The target is an SH3b domain-containing protein from Betaproteobacteria.

Target sequence: MNWKNTTRQTLGTTVLCLAALAATAASAATQQMVSVKGSTLNMRSGPGTHTEVLWELKRGYPLKVLARKGRWLQVIDFEKDRGWVARSLTGSTPHHVVKSRVANMRSGPGTQHRIVGKVEYGEVLRTREKRADWVRVERDSGKIGWIAKRLLWGW

Starting binder sequence: MKKKKEFTKEELEFEEIFSEIDELSEEFIDLKEKNPGAPKELKELEKKLNALFAKADPDGIGDKEKLKETLEEVKKLVEEYKKELKKFK

The two are predicted to dock like this:
Amino acid sequence: MNWKNTTRQTLGTTVLCLAALAATAASAATQQMVSVKGSTLNMRSGPGTHTEVLWELKRGYPLKVLARKGRWLQVIDFEKDRGWVARSLTGSTPHHVVKSRVANMRSGPGTQHRIVGKVEYGEVLRTREKRADWVRVERDSGKIGWIAKRLLWGW
Amino acid sequence: MKKKKEFTKEELEFEEIFSEIDELSEEFIDLKEKNPGAPKELKELEKKLNALFAKADPDGIGDKEKLKETLEEVKKLVEEYKKELKKFK
């Protein structure tokens, strides 16, 4: 009777551990970011290629994952538009998008560093490094610089 | 592609102020290069510039009225900083 009766107590402990892991996994899933892996990606009104295309997203465009349904991800972008994308056309390479009208690029992380360039609303940038309030980014041209984190959206 | 946005009046005003702070940062760097001794006044100016940059942040303010109040405070601080910077020109 000992091993059978202890199964109930073990299940209670296992349930608590599984509940904690499930909560952690759910939290991680709701914070997951993906980016457009190919040259373009359609954001659609529903899961499936038969649904309306709402937006055509360019390479690297960052998205936050809200839910998964089979081969489709429900996502939201920096403009708070929601839709569905094919999971196979997304990747895990970190990117940011400029959410301000303009943003200066600097030679280093901080206002004590010279401005070396300028980017505009909606430009997609590859994330190279993050420090506190600054992000080191790379433009499609290959130009690298630092932008204030509050002007960007992504990871 | 998703690129167009209509910006609010407050967002545009913050963009203007942030642009002014960026210009002030370039002027401060020029001043620091001309004064390699780094007198206490220049160190205080750098500290004020960093504080001003940190305060010029519209994120995390959920109330439009508080956003306007912060914008007005930042504008005042920018004007005060400009006066201090001119003393070294």

All structures and effects described here are computed rather than measured, each effect coming from a comparison of predicted interfaces.

## Round 1: I29E

I29E in the binder likely makes it a poorer binder than the parent, here the starting design. I29 sits on the binder's first helix and rests against the target loop formed by Q112, H113 and R114. With glutamate in its place, no reliable complex is predicted. Glutamate might seem a natural partner for R114, but the binder's E26, D30 and E33 already pair with that arginine. The mutation probably gives up useful nonpolar surface for a redundant charge.

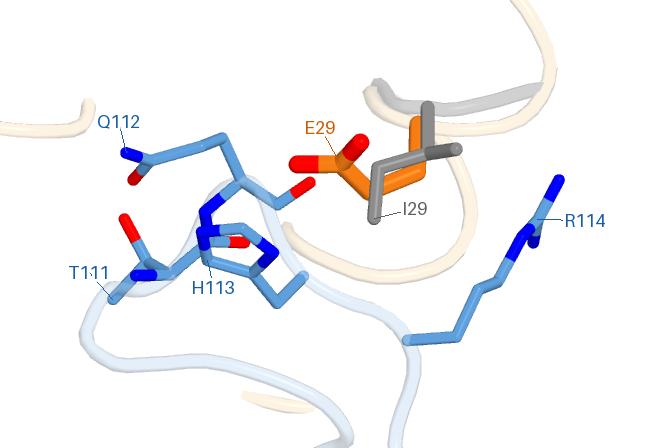
I29E laid onto the parent's pose near target T111, Q112, H113 and R114, with the old side chain in gray, the new one in orange and target residues in blue. Throughout, dashed lines are the polar contacts of just the one model drawn; only those that persist from model to model count as bonds in the text.

## Round 2: I29H

With I29H, the binder is predicted to bind the target less tightly. Once again the model cannot place it with confidence. Histidine is mostly uncharged, so excess negative charge cannot account for both results at this position. Both replacements are more polar than isoleucine and differently shaped, which suggests that the target's Q112 to R114 stretch prefers a branched aliphatic partner.

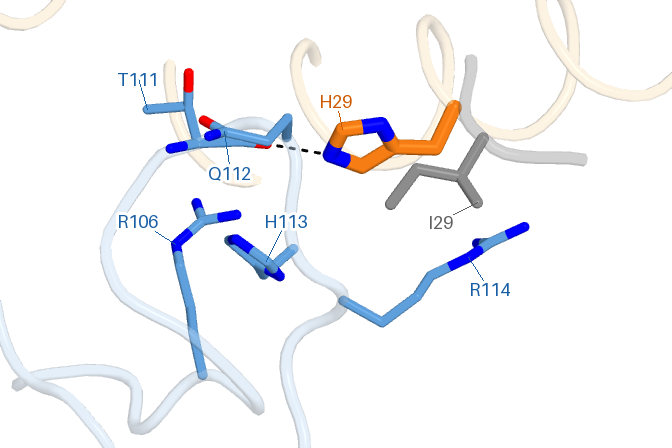
I29H with target R106, T111, Q112, H113 and R114.

## Round 3: E15D/S25A/E26Q

Should E15D/S25A/E26Q be made, recognition of the target is predicted to deteriorate sharply. All three positions lie on the first helix. In the parent, E15 lies against target R101 and hydrogen bonds to its backbone, while S25 hydrogen bonds to target R106 and touches T111. E26 forms a salt bridge with target R114 and meets I115 through both packing and a hydrogen bond to its backbone.

The variant has no dependable binding geometry. Its mutations look conservative, but they respectively shorten a side chain, delete a hydroxyl and remove a charge. Any of these could disturb the polar contacts along the helix, and their effects cannot be separated here.

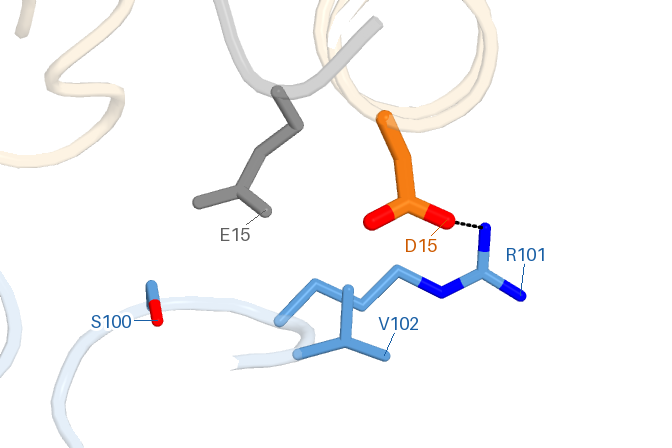
E15D with target S100, R101 and V102.

## Round 4: K2E/E46Q/L49E

K2E/E46Q/L49E appears to have little effect on predicted binding. In the parent, K2 of the N-terminal tail lies against target W55, L57, Y61 and D77 and forms salt bridges with D77, E79 and D81. On the second helix, E46 and L49 only graze target Q112 and T111, respectively. None of the three new residues keeps a stable contact.

The binder also shifts on the target. Its S25 gains a hydrogen bond to the backbone of target T111, F53 bonds to T111 through its own backbone, and D57 approaches the like-charged target D133. The hydrogen bonds from binder E15 to target R101 and from binder N50 to target T111 disappear, as does the packing of F53 on target W134. Either the lysine matters less than its contacts imply, or gains and losses cancel. The parent is retained.

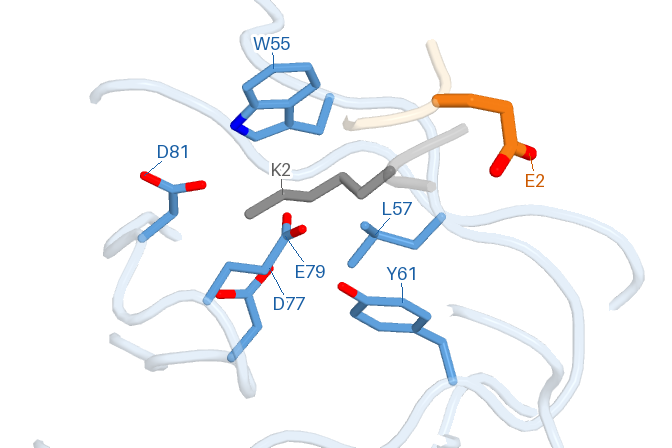
K2E with target W55, L57, Y61, D77, E79 and D81.

## Round 5: K2H/K3I/D59E

K2H/K3I/D59E is probably indistinguishable from the parent in predicted binding. H2 loses the lysine's hold on the target's aromatic and acidic patch, and I3 loses the faint contact of K3 with target Y121. In the loop after the second helix, E59 preserves the salt bridge of D59 with target K99. Elsewhere, binder S25 gains a hydrogen bond to the backbone of target T111, and binder F7 leaves target S100.

K2 has now been replaced twice without a net penalty, though never alone, which suggests that its salt bridges are dispensable. These mutations are not carried forward.

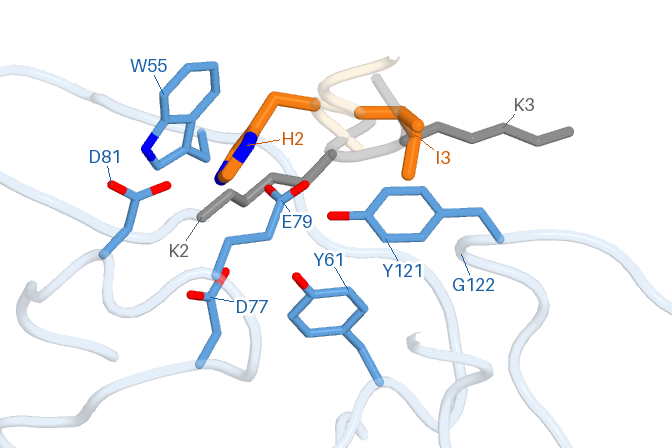
K2H and K3I with target W55, Y61, D77, E79, D81, Y121 and G122.

## Round 6: E15V

E15V in the binder is expected to make it a poorer binder than the parent. Valine has no side-chain atom able to take over the hydrogen bond to the backbone of target R101, and it is too short to lie along that arginine as glutamate does. It is also less favorable in a helix. The prediction no longer settles on a convincing complex, so a small hydrophobic residue seems an inadequate substitute.

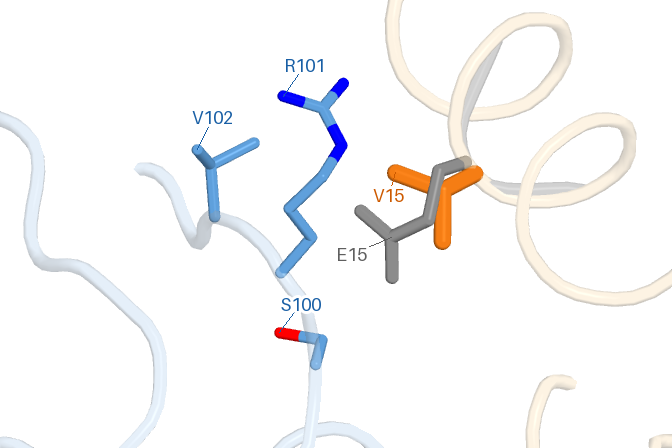
E15V laid onto the parent's pose beside target S100, R101 and V102.

## Round 7: E15N

With E15N, the modelled binder appears to bind the target less tightly, and its placement is again uncertain. Asparagine can form hydrogen bonds, but it is shorter than glutamate and uncharged. Polarity alone therefore seems insufficient opposite target R101. Since aspartate kept the charge in round 3 and that variant also fared badly, reach may be the shared deficit, although other mutations accompanied it.

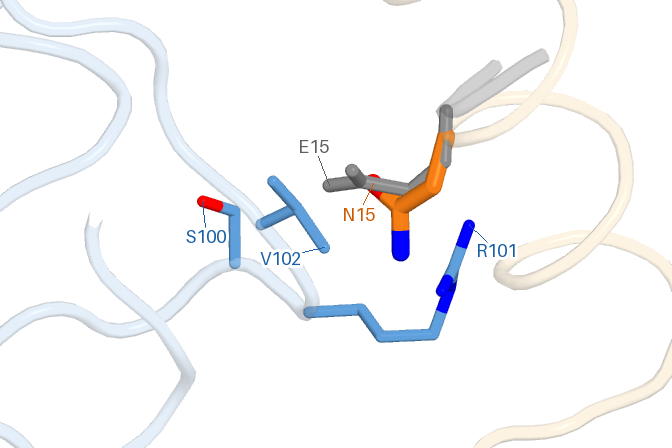
E15N with target S100, R101 and V102.

## Round 8: D57H

Should D57H be made, recognition of the target is expected to deteriorate. D57 lies in the loop following the binder's second helix, against target R150. Histidine leaves the model without a trustworthy arrangement of the two proteins. Although the parent shows no salt bridge here, a small acidic residue plausibly suits the surroundings of an arginine better than a bulkier, largely neutral ring.

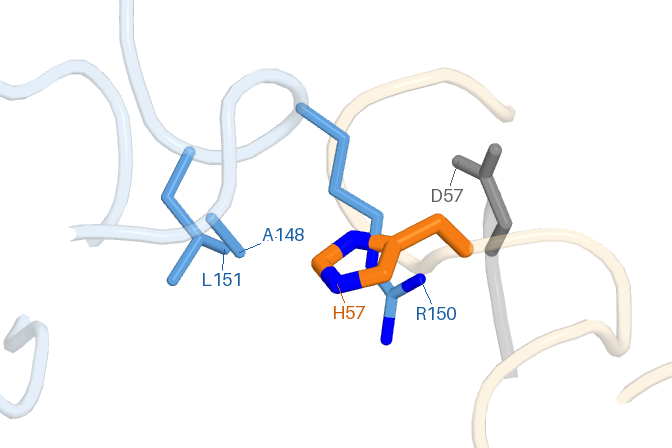
D57H laid onto the parent's pose near target A148, R150 and L151.

## Round 9: E46Q

E46Q appears to improve predicted binding to the target, and the variant becomes the new parent. E46 only brushes target Q112, whereas Q46 lightly touches both T111 and Q112. So small a change in contact does not fully explain the gain, but a neutral amide may sit more comfortably than a carboxylate beside these uncharged polar residues. The same mutation brought no net gain in round 4, so K2E, L49E or both may have masked its benefit.

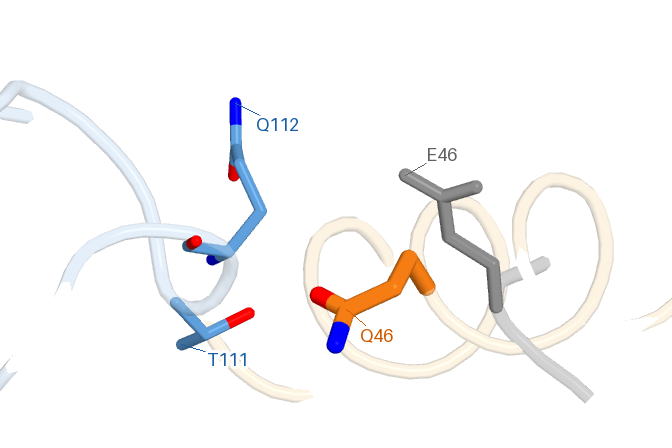
E46Q with target T111 and Q112.

## Round 10: F7L/E26K/L49W

F7L/E26K/L49W probably binds far more loosely than the parent, according to the prediction. In the parent, F7 of the tail nestles against target S100, R101 and Y121, E26 pairs with target R114 and contacts I115, and L49 now rests on target T111. No credible complex emerges for the variant.

Lysine at position 26 would face R114 with a like charge, leucine at position 7 removes an aromatic face, and tryptophan at position 49 may crowd T111. Each is a plausible liability, and none is isolated here.

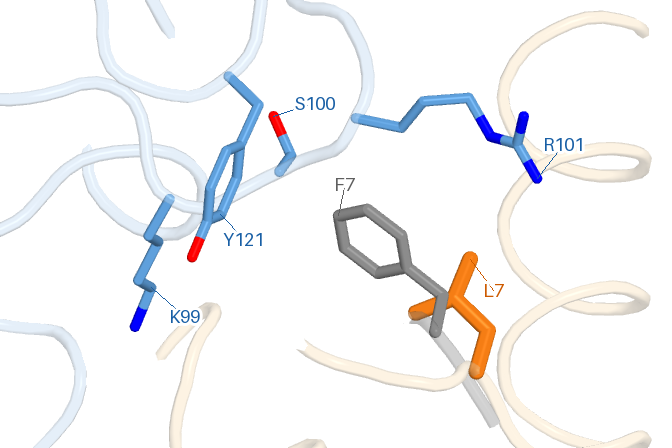
F7L laid onto the parent's pose beside target K99, S100, R101 and Y121.

## Round 11: A56V

A56V in the binder likely gives weaker predicted binding than the parent. A56, just beyond the second helix, hydrogen bonds to target R150 through its own backbone. V56 makes only marginal contact with R150, and the neighboring D57 loses its packing on that arginine. Binder S25 gains contact with target T111, apparently without compensating. A side chain can thus matter even when the contact belongs to the main chain, here perhaps because branched valine alters the course of the loop.

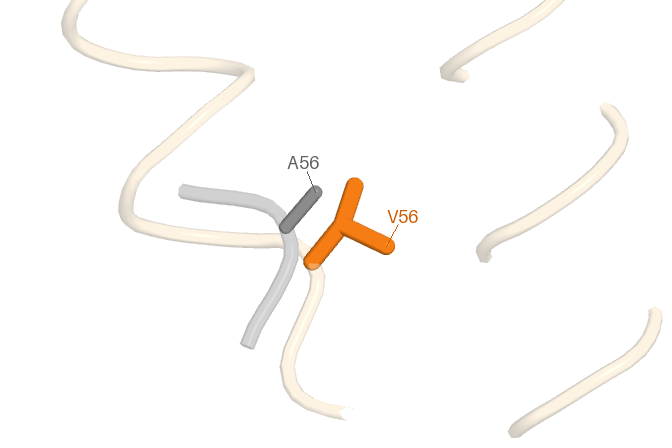
A56V, with no target residue close enough to be drawn.

## Round 12: K4N/E15S/L49I

With K4N/E15S/L49I, the binder is computed to bind the target less tightly. In the current parent, E15 has a salt bridge with target R101 in addition to its packing and its bond to the backbone. S15 makes only a hydrogen bond to R101. I49 loses the leucine's contact with target T111, while N4 just reaches target E79 from a tail position that had no consistent partner. Binder F7 also leaves target S100, and F53 leaves target A148.

The result agrees with the earlier shortenings of E15, although the other mutations may share the responsibility.

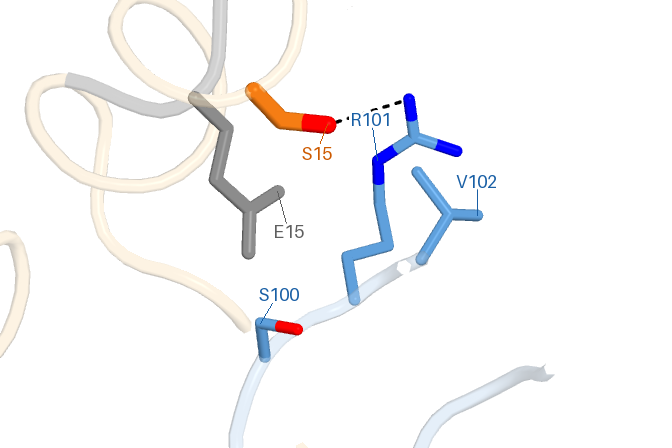
E15S with target S100, R101 and V102.

## Round 13: F7S

Should F7S be made, recognition of the target is predicted to deteriorate greatly. Serine removes the ring that lies against target S100, R101 and Y121, and the model finds no secure placement for the binder. A phenyl ring suits this site because it offers a broad face to both arginine and tyrosine. This single mutation points to F7 as an anchor, and raises the possibility that F7L contributed to the loss in round 10.

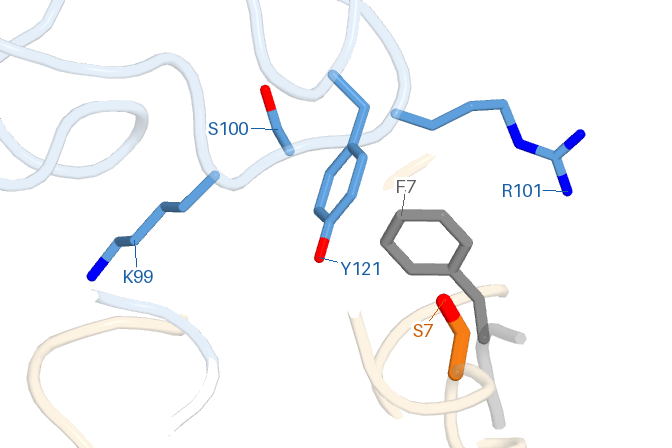
F7S laid onto the parent's pose beside target K99, S100, R101 and Y121.

## Round 14: F53I

F53I appears to impair binding to the target in the model. From the second helix, F53 spans target T111, W134, A148 and R150, whereas I53 reaches only T111. The hydrogen bonds from binder A56 to target R150 and from binder E15 to the backbone of target R101 are also lost. New packing of binder K2 on target Y61 and of E15 on target V102 does not make up the difference. Hydrophobicity alone seems insufficient at a site that rewards the reach and flat shape of a ring.

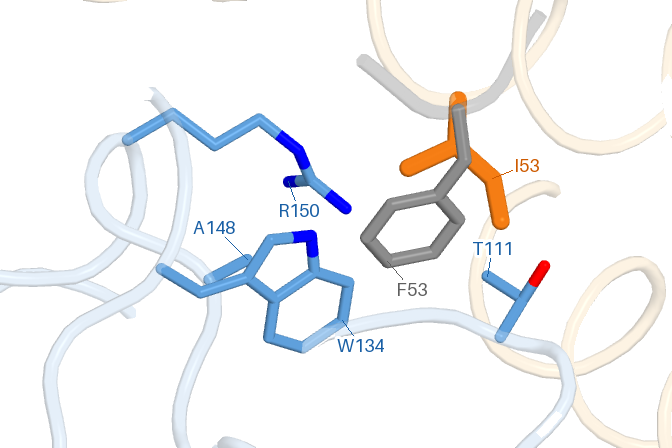
F53I with target T111, W134, A148 and R150.

## Round 15: F28L

F28L is probably tighter than the parent in predicted binding, and it is carried forward alongside E46Q. Neither phenylalanine nor leucine at this first-helix position makes lasting contact with the target. The only contact gained is between the nearby binder S25 and target T111, which also appeared in the poorer A56V variant. The contacts therefore do not explain the improvement, which may arise indirectly from packing within the binder.

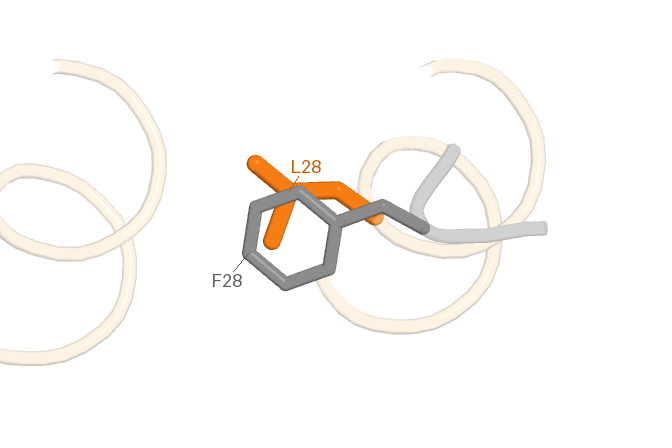
F28L, with no target residue close enough to be drawn.

## Round 16: K3P/F18M/A54T

K3P/F18M/A54T in the binder likely makes it a better binder than the parent in the prediction, and all three mutations are kept. K3 lies against target W55, whereas P3 sits against target F78, Y121 and G122. On the first helix, M18 preserves the packing of F18 on target R150, and on the second, T54 skims R150 just as A54 does.

The clearest change is in the tail, where proline's nonpolar ring suits the aromatic residues and may also restrain the backbone. Because the mutations arrive together, however, the gain cannot be assigned to K3P.

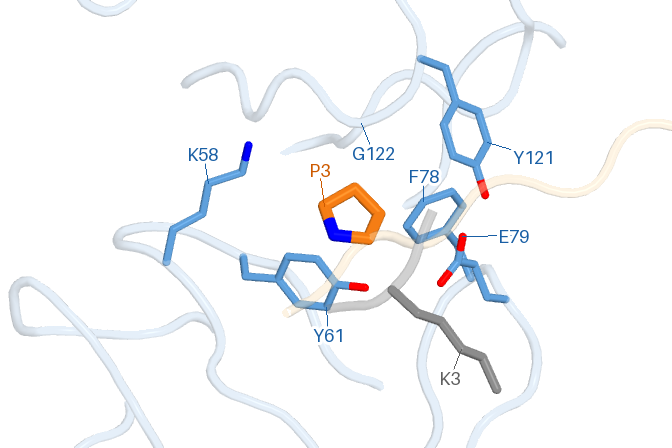
K3P, with the old binder laid onto the new pose, beside target K58, Y61, F78, E79, Y121 and G122.

## What the predictions favor

The best design overall carries K3P/F18M/F28L/E46Q/A54T. It is predicted to bind far better than the starting design, and its interface is modelled with confidence.

Final binder sequence: MKPKKEFTKEELEFEEIMSEIDELSEELIDLKEKNPGAPKELKELQKKLNALFTKADPDGIGDKEKLKETLEEVKKLVEEYKKELKKFK

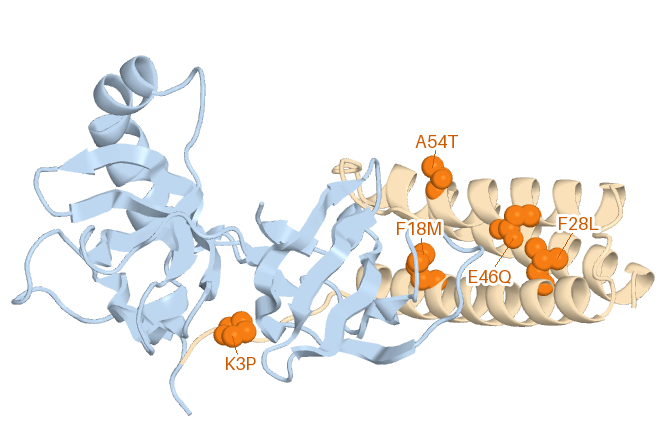
The final complex, with the target in pale blue, the binder in pale orange and the side chains that differ from the start as orange spheres.

The predictions favor a binder with three hydrophobic anchors. F7 lies against target S100, R101 and Y121, F53 covers target T111, W134, A148 and R150, and I29 rests on the target's Q112 to R114 loop. Aromatic rings are favored at the first two positions and an aliphatic side chain at the third.

Around these anchors, the target's basic residues are met by acidic ones. Binder E15 lies along target R101, where every shorter residue tried belongs to a poorer variant. D22 pairs with target R106, E26, D30 and E33 with R114, and D59 with K99, although none of these pairings is tested alone. Neutral polar residues suit the region around target T111, where binder Q46 and N50 hydrogen bond in the final model and S25 bonds to the neighboring R106. Near target R150, the predictions favor a small residue at binder position 56 and aspartate at 57. The tail's first residues seem more permissive, with proline at position 3 accommodated against target F78 and Y121.

The changes to avoid are shrinking the aromatic anchors, making position 29 polar, shortening E15, and adding bulk at positions 56 and 57. Removing or reversing the charge of E26 is also suspect, since it occurs in two of the variants with the largest predicted losses.